# Fitting a nanobody to hydrophobic surface binding protein A

A leucine offering both its oily side chain and its polar backbone marks this site on hydrophobic surface binding protein A, from Leotiomycetes. Around it lie helices rich in leucine, serine and threonine.

Target sequence: MIQIKSIITAVLGLTVATCTPIVQRSAATVLTDLATIGTDLSTLTTAVQSYAGGLTDALVIATDETTLDTAINQATTDATAATSFSASDSTSVVAAVASLAPKITTGLSALASKESLFAASGLDSLVLSLLQTLQTDTDALGAALQAKAQSTDVATLKSYQTQIDAGFASVIAVY

Starting nanobody: QVQLQESGGGLVQAGGSLRLSCAASGNIRGLYLMGWYRQAPGKEREFVAAINSGGITEYADSVKGRFTISRDNAKNTVYLQMNSLKPEDTAVYYCASWAFRYWGQGTQVTVSS

The predicted pose of the binder on its target:
Amino acid sequence: MIQIKSIITAVLGLTVATCTPIVQRSAATVLTDLATIGTDLSTLTTAVQSYAGGLTDALVIATDETTLDTAINQATTDATAATSFSASDSTSVVAAVASLAPKITTGLSALASKESLFAASGLDSLVLSLLQTLQTDTDALGAALQAKAQSTDVATLKSYQTQIDAGFASVIAVY
Amino acid sequence: QVQLQESGGGLVQAGGSLRLSCAASGNIRGLYLMGWYRQAPGKEREFVAAINSGGITEYADSVKGRFTISRDNAKNTVYLQMNSLKPEDTAVYYCASWAFRYWGQGTQVTVSS
């Protein structure tokens, strides 16, 4: 089930390797995690953009934010467990982060634009708490990716982290 | 992390009443917005009622006028008073905080005709 199909252990009729599944995480797993973050971020952003007040839609938003945060933490776990990225994998990770950065900006802008509606429902402190959690966990992911990226890509990843942190700080100040 | 403990479910005849309780402990961030969801066999989980820390409430149309959500902030407990129960109210009722990962284990409510 895991990676067993891709292992050619008995090419010459020798014993089939009795390999246990590789538990080590790969850059492919991390890239899949980043794609999941993108999907969850889009779901959250759409829910925030559609928010017109009330508690029911805020529960959906809070659930979407938790789903996103879980995906972020899974990516951090997988990146931490991965070996250092190859040059091509490091380039792919940078490209994935570059794709996520404008989506994050869009989501943060949507949250900023809806502050008065959340406040009218008595939920501004909830949103602030969720933003602070996402900021912390996004920073942890950024650090984990930087630790595994090629040295030539670290400055670029750090630049995206700085950009994203500025966006969080701006929205958190609104709340 | 918020820990949620539901209680108060059971078997009741149509027209009867039950009161569900959800005791919350742990990280109080989960107390900003709490609610009840329910899931009948073969159906998706659906919203029932929500209440914020300031006492603002919201209800699904199917339960308005029959169900009342309330909270006791001193006890960190949310209640769902269910009156005029109908067989279609039969479900497992879940207490939830703002994030779905803070769900209780669920309490069964069975309404017999």

That leucine is target L55. Numbering runs sequentially along each chain, without an antibody scheme. Each step changes the nanobody's working design, the best so far. All structures and binding effects come from computer models rather than measurements.

## 1. L33->V and A99->I

What are L33->V and A99->I likely to do to binding?

Prediction: Likely nothing. In CDR1, L33 meets target L55, A58, L59, L123 and L126, while the shorter valine keeps only L59. Binder I99 grazes target T63, and binder Y37 loses target L59. The lost contacts leave the tie unexplained, and neither change is kept.

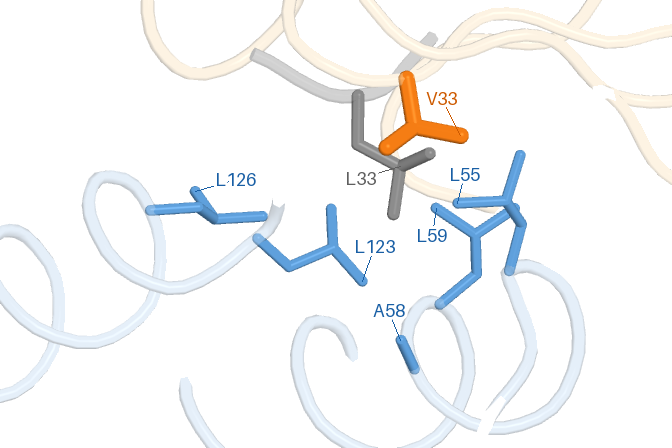
L33->V, old side chain gray and new orange, with target L55, A58, L59, L123 and L126 in blue. Dashes in these pictures mark polar contacts in a single prediction; a bond that most other predictions lack is treated as absent in the text.

## 2. R101->Q

Should R101->Q be avoided?

Prediction: Not necessarily; it looks neutral. This CDR3 position gives up a salt bridge to target D69 but still rests against T66, suggesting the charge is dispensable. The working design stays.

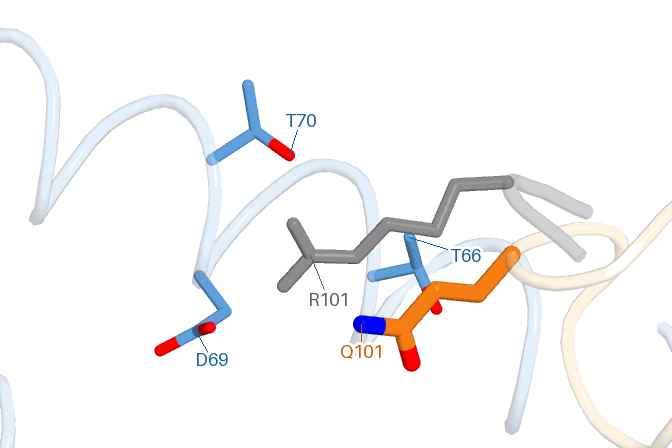
R101->Q beside target T66, D69 and T70.

## 3. Y32->L, N52->D and I56->W

Would one anticipate weaker binding with Y32->L, N52->D and I56->W?

Prediction: Yes, far weaker binding is anticipated. Beforehand, binder Y32 lies against target S125 and L126, while binder N52 hydrogen-bonds to the backbone of target S121, which binder I56 also touches. The variant cannot be placed reliably and is dropped, with no single change to blame.

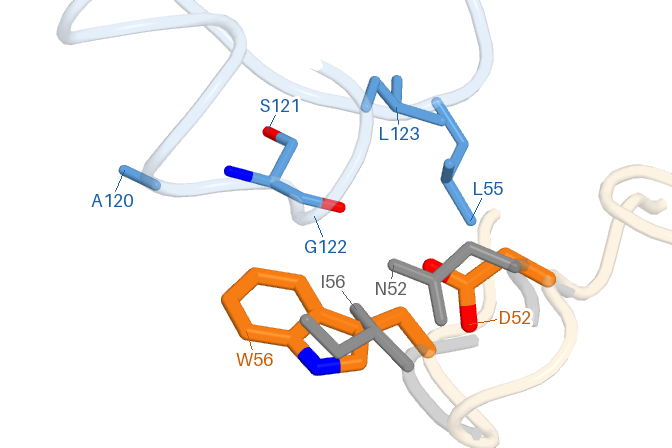
N52->D and I56->W near target L55, S121 and G122.

## 4. G54->E, A99->S and R101->Q

Do G54->E, A99->S and R101->Q improve or worsen binding?

Prediction: They improve it. Binder E54 brushes target G122, binder S99 gains a backbone hydrogen bond to target T66, and binder Q101 lacks the salt bridge. Since R101->Q alone is neutral, the gain probably involves one or both of its companions. All three enter the working design.

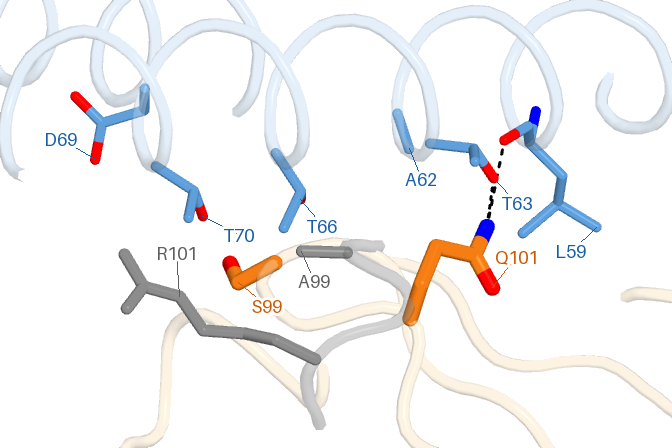
R101->Q and A99->S near target A62, T63, T66 and D69.

## 5. L33->T, I56->M and S99->N

What are L33->T, I56->M and S99->N likely to do to binding?

Prediction: Likely diminish it greatly. Binder L33 sits among target leucines, I56 skims the target around S121, and S99 bonds to target T66. No dependable complex emerges after the changes, so they are discarded. Polar threonine may suit the leucines poorly, but this step cannot isolate it.

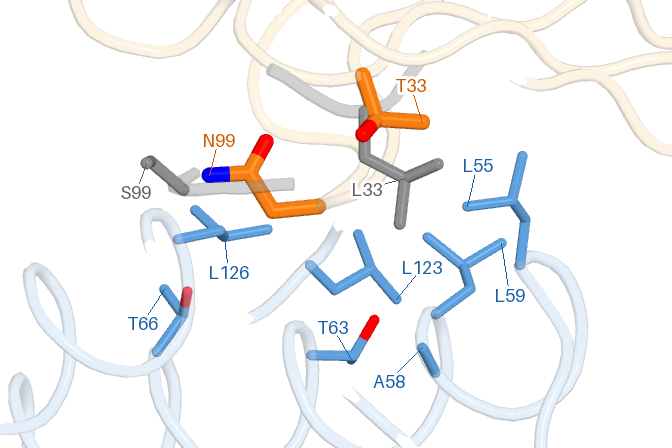
L33->T and S99->N with target L55, L59, T66 and L123.

## 6. E54->A and F100->S

Should the pair E54->A and F100->S be avoided?

Prediction: Not necessarily; binding looks unchanged. Their faint contacts with target G122 and T66 disappear, as does the contact of binder F47 with target L59. Neither replaced side chain seems essential at this stage, and the working design stands.

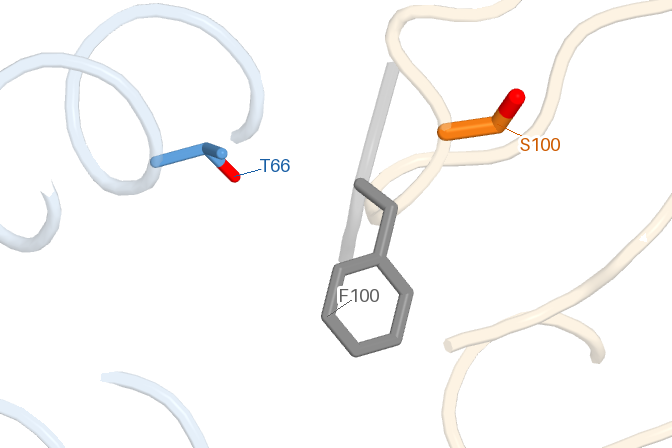
F100->S beside target T66.

## 7. A50->G and I51->L

Would one expect the variant with A50->G and I51->L to bind less well?

Prediction: Yes, much weaker binding is expected. In CDR2, A50 presses against target L55, which binder I51 only grazes. The variant's placement is uncertain, and it is set aside. Glycine removes a methyl group and may loosen the strand, though either change could be responsible.

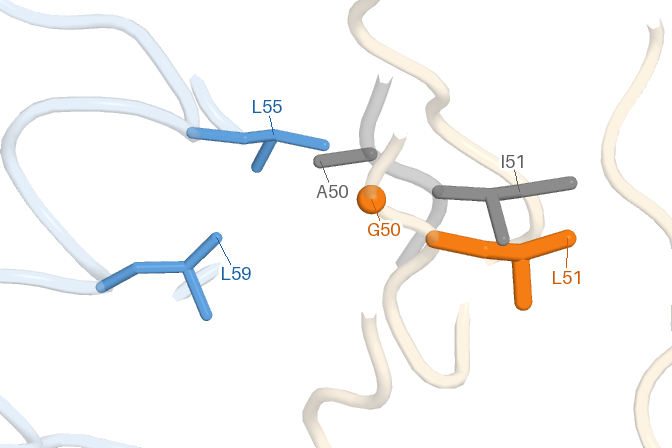
A50->G and I51->L near target L55 and L59.

## 8. L33->W

Can you tell whether L33->W improves or worsens binding?

Prediction: It worsens it severely. The leucine nestles among target L55, A58, L59 and L123, whereas tryptophan yields no convincing fit. Both are hydrophobic, so bulk is the likely problem. L33 stays.

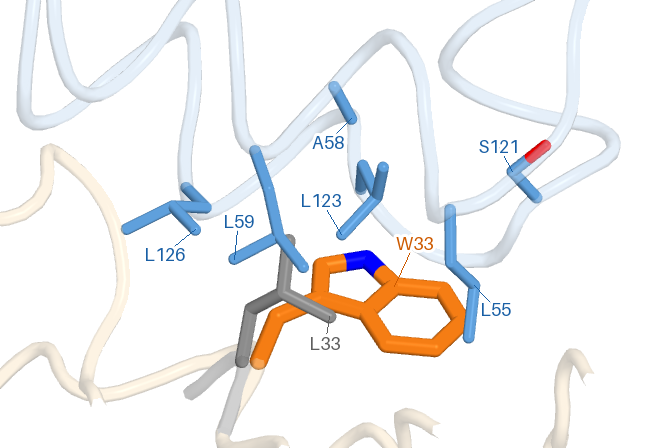
L33->W laid onto the earlier design's pose, among target L55, A58, L59 and L123.

## 9. R29->Y

What's R29->Y likely to do to binding?

Prediction: Likely diminish it. In CDR1, R29 forms a salt bridge with target E65 and a hydrogen bond with target T133. Uncharged tyrosine cannot replace that bridge, which may be why the binding arrangement becomes uncertain. R29 is retained.

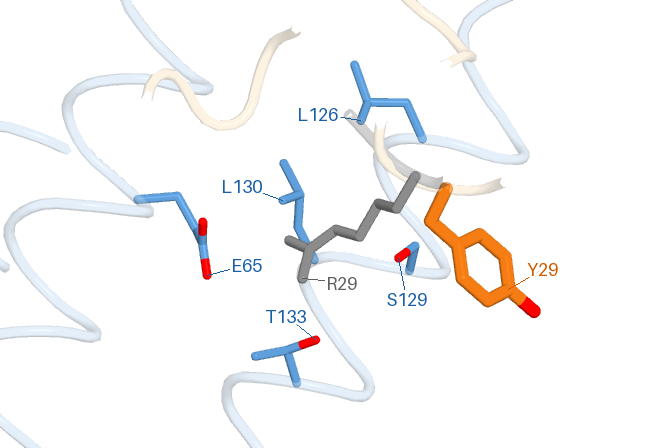
R29->Y near target E65, S129 and T133.

## 10. N52->L

Should N52->L be avoided?

Prediction: Yes, modelled binding drops sharply. In CDR2, N52 hydrogen-bonds to the backbone of target S121. Leucine is similar in size but lacks the amide, and the variant finds no trustworthy position. That bond probably matters, and N52 remains.

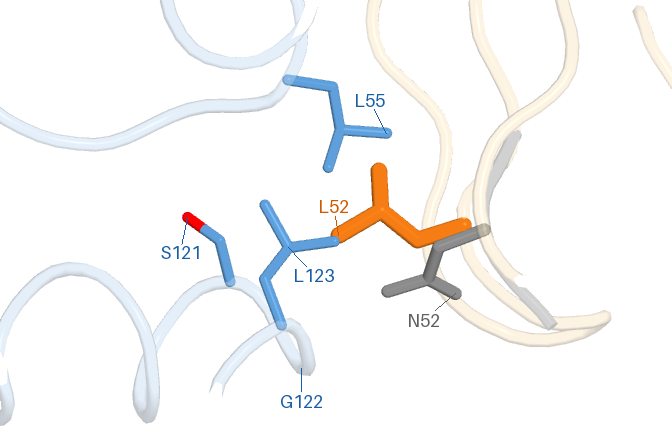
N52->L laid onto the earlier design's pose, beside target L55, S121 and G122.

## 11. W98->N

Would one anticipate the W98->N variant to bind less well than the working design?

Prediction: No; one would anticipate better binding. In CDR3, W98 reaches target A58, A62, L126 and L130, while asparagine keeps only L126. Binder Y32 gains target S129, and binder F47 loses target L59. Removing the large ring may let neighbouring loops settle differently. N98 is carried forward.

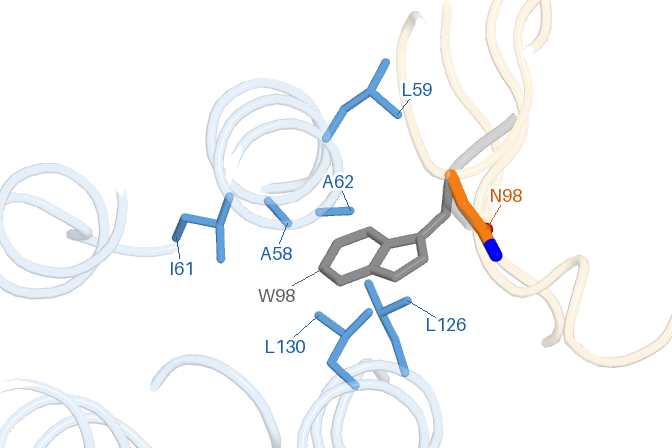
W98->N with target A58, A62, L126 and L130.

## 12. Y32->L

Does Y32->L improve or worsen binding?

Prediction: It worsens it. This CDR1 tyrosine spans target S125, L126 and S129, but leucine misses S129. The longer aromatic side chain seems to cover this helix better, and it stays.

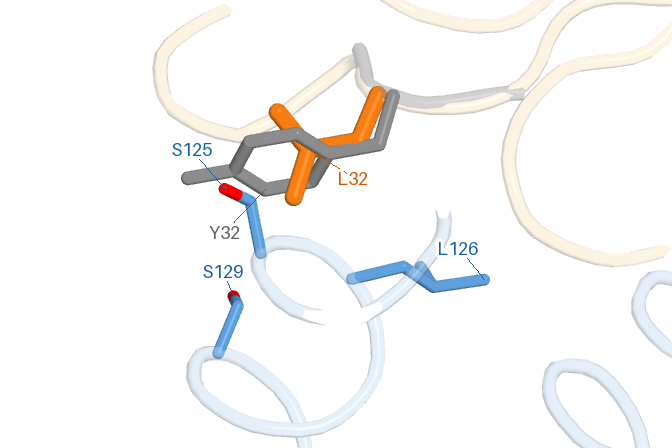
Y32->L against target S125, L126 and S129.

## 13. N52->H

What's N52->H likely to do to binding?

Prediction: Likely diminish it greatly. Binder N52 now touches target L55 besides bonding to the S121 backbone. Histidine can also form hydrogen bonds, yet gives no reliable complex, suggesting that asparagine's size and geometry both count. The change is rejected.

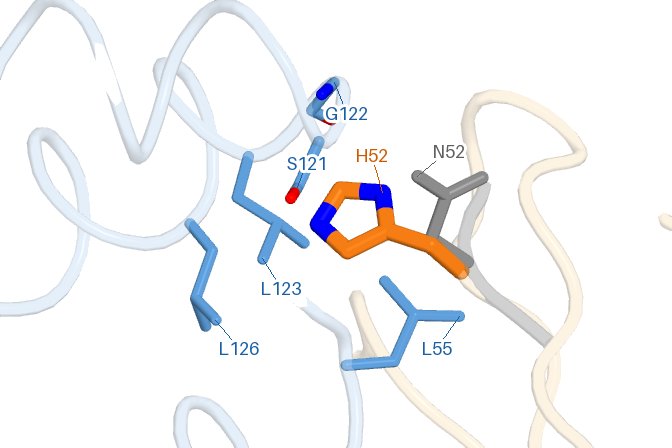
N52->H laid onto the earlier design's pose, near target L55, S121 and G122.

## 14. Y32->L and N98->H

Should Y32->L together with N98->H be avoided?

Prediction: Not necessarily; the pair looks neutral. Binder L32 keeps only target L126, which position 98 touches before and after, and binder F100 loses target L59 and T63. Since Y32->L alone is unfavorable, histidine appears to compensate, though the contacts do not show how. Neither change is adopted.

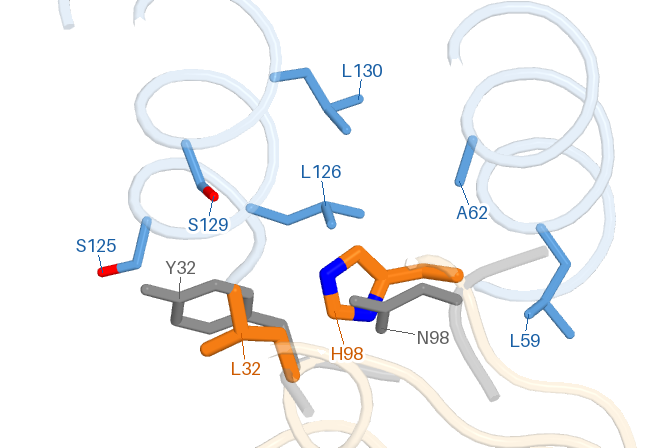
Y32->L and N98->H with target S125, L126 and S129.

## 15. L33->D

Would one anticipate weaker binding with L33->D?

Prediction: Yes, far weaker binding is anticipated. Binder L33 lies against target L55, A58, L59 and L126, and the aspartate variant has no credible placement. Burying a charge among these nonpolar groups is probably costly, so leucine remains.

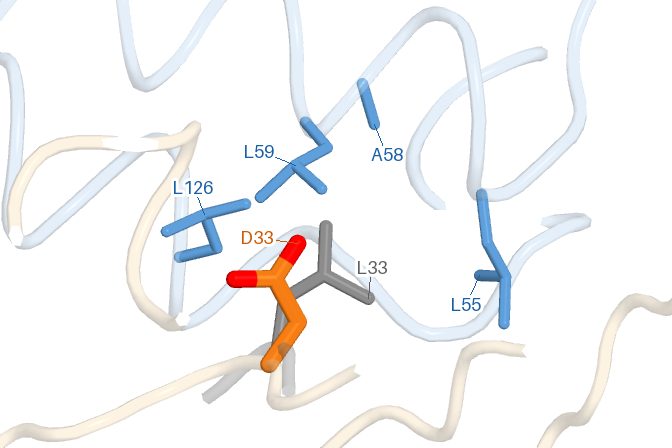
L33->D laid onto the earlier design's pose, among target L55, A58, L59 and L126.

## 16. F100->L

Can you tell whether F100->L improves or worsens binding?

Prediction: It improves it. At this CDR3 position, both residues contact target L59 and T63 and make a backbone hydrogen bond to T63. Binder Y102 newly reaches target T66, so the smaller leucine may let the loop sit more comfortably. L100 joins the working design.

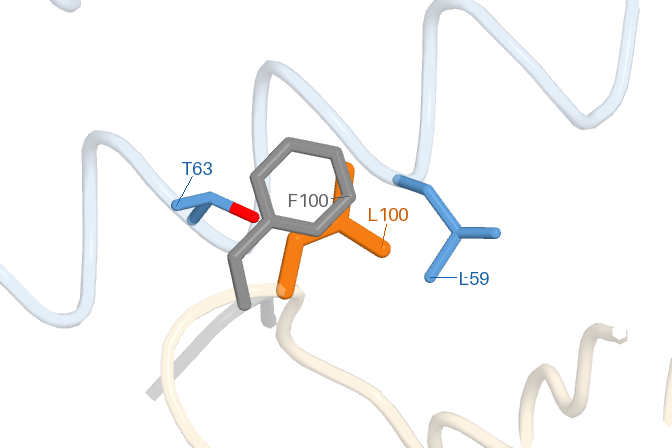
F100->L beside target L59 and T63.

## 17. G35->P and Q101->M

What are G35->P and Q101->M likely to do to binding?

Prediction: Likely enhance it. At the end of CDR1, proline meets target L59 where glycine has no lasting contact. Methionine keeps glutamine's contacts with target T63 and T66 but forfeits a hydrogen bond to T67. Binder S99 gains target A62, while binder Y37 and Y102 lose target L59 and T66, respectively. Added nonpolar surface may explain the gain, though neither change is tested alone. Both are kept.

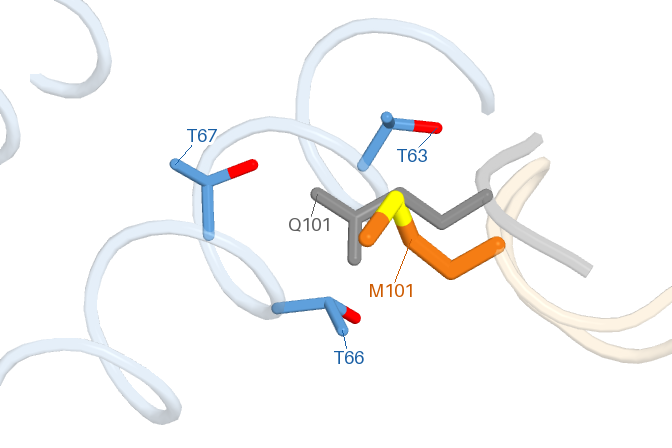
Q101->M beside target T63, T66 and T67.

## 18. E58->D, N98->Q and L100->M

Should the combination of E58->D, N98->Q and L100->M be avoided?

Prediction: Yes, modelled binding drops. In CDR2, D58 preserves glutamate's hydrogen bonds to target T56 and the L55 backbone. Binder Q98 adds target A62, while binder S99 shifts from A62 to target T66. Binder M100 and M101 both lose target T63, including the backbone hydrogen bond from position 100. That loss may explain the drop, but the changes cannot be separated. None is kept.

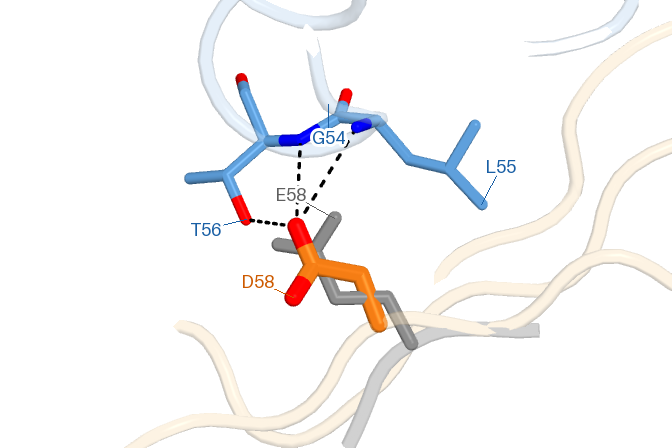
E58->D near target G54, L55 and T56.

## What this target wants

The best design comes from step 17 and is predicted to bind far better than the start. It carries G35->P, G54->E, W98->N, A99->S, F100->L and R101->M.

Final nanobody: QVQLQESGGGLVQAGGSLRLSCAASGNIRGLYLMPWYRQAPGKEREFVAAINSEGITEYADSVKGRFTISRDNAKNTVYLQMNSLKPEDTAVYYCASNSLMYWGQGTQVTVSS

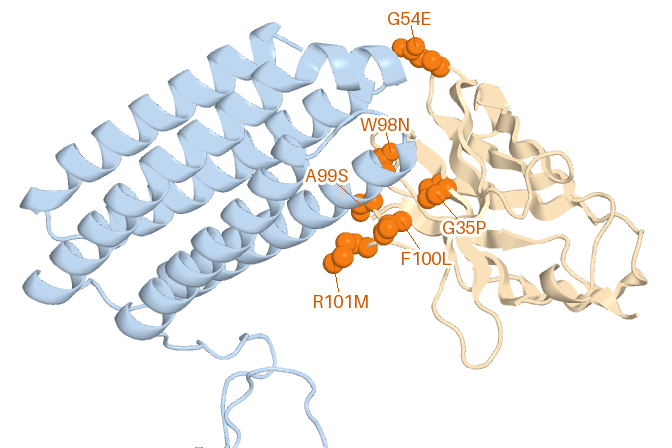
The final complex, target pale blue and binder pale orange, with side chains that differ from the start as orange spheres.

The predictions favor a compact nonpolar centre, with binder L33 among target L55, L59, L123 and L126, flanked by binder P35 and A50. Valine appears tolerable at position 33, at least alongside A99->I, while bulky tryptophan and charged aspartate are strongly disfavored.

Around that centre, they favor binder N52 bonding to the backbone of target S121 and G122, and aromatic Y32 along target S125, L126 and S129. Binder E58 supplies hydrogen bonds to target L55 and T56. Replacing N52 is best avoided, as every variant that does so fares much worse. Arginine is also preferred to tyrosine at binder position 29, although it is not among the final contacts.

In CDR3, the predictions favor asparagine over tryptophan at 98, followed by small S99 against target A62 and nonpolar L100 and M101 along target L59, T63 and T66. The salt bridge to target D69 appears optional, and large aromatic rings at binder positions 98 and 100 give weaker predicted binding than the smaller N98 and L100.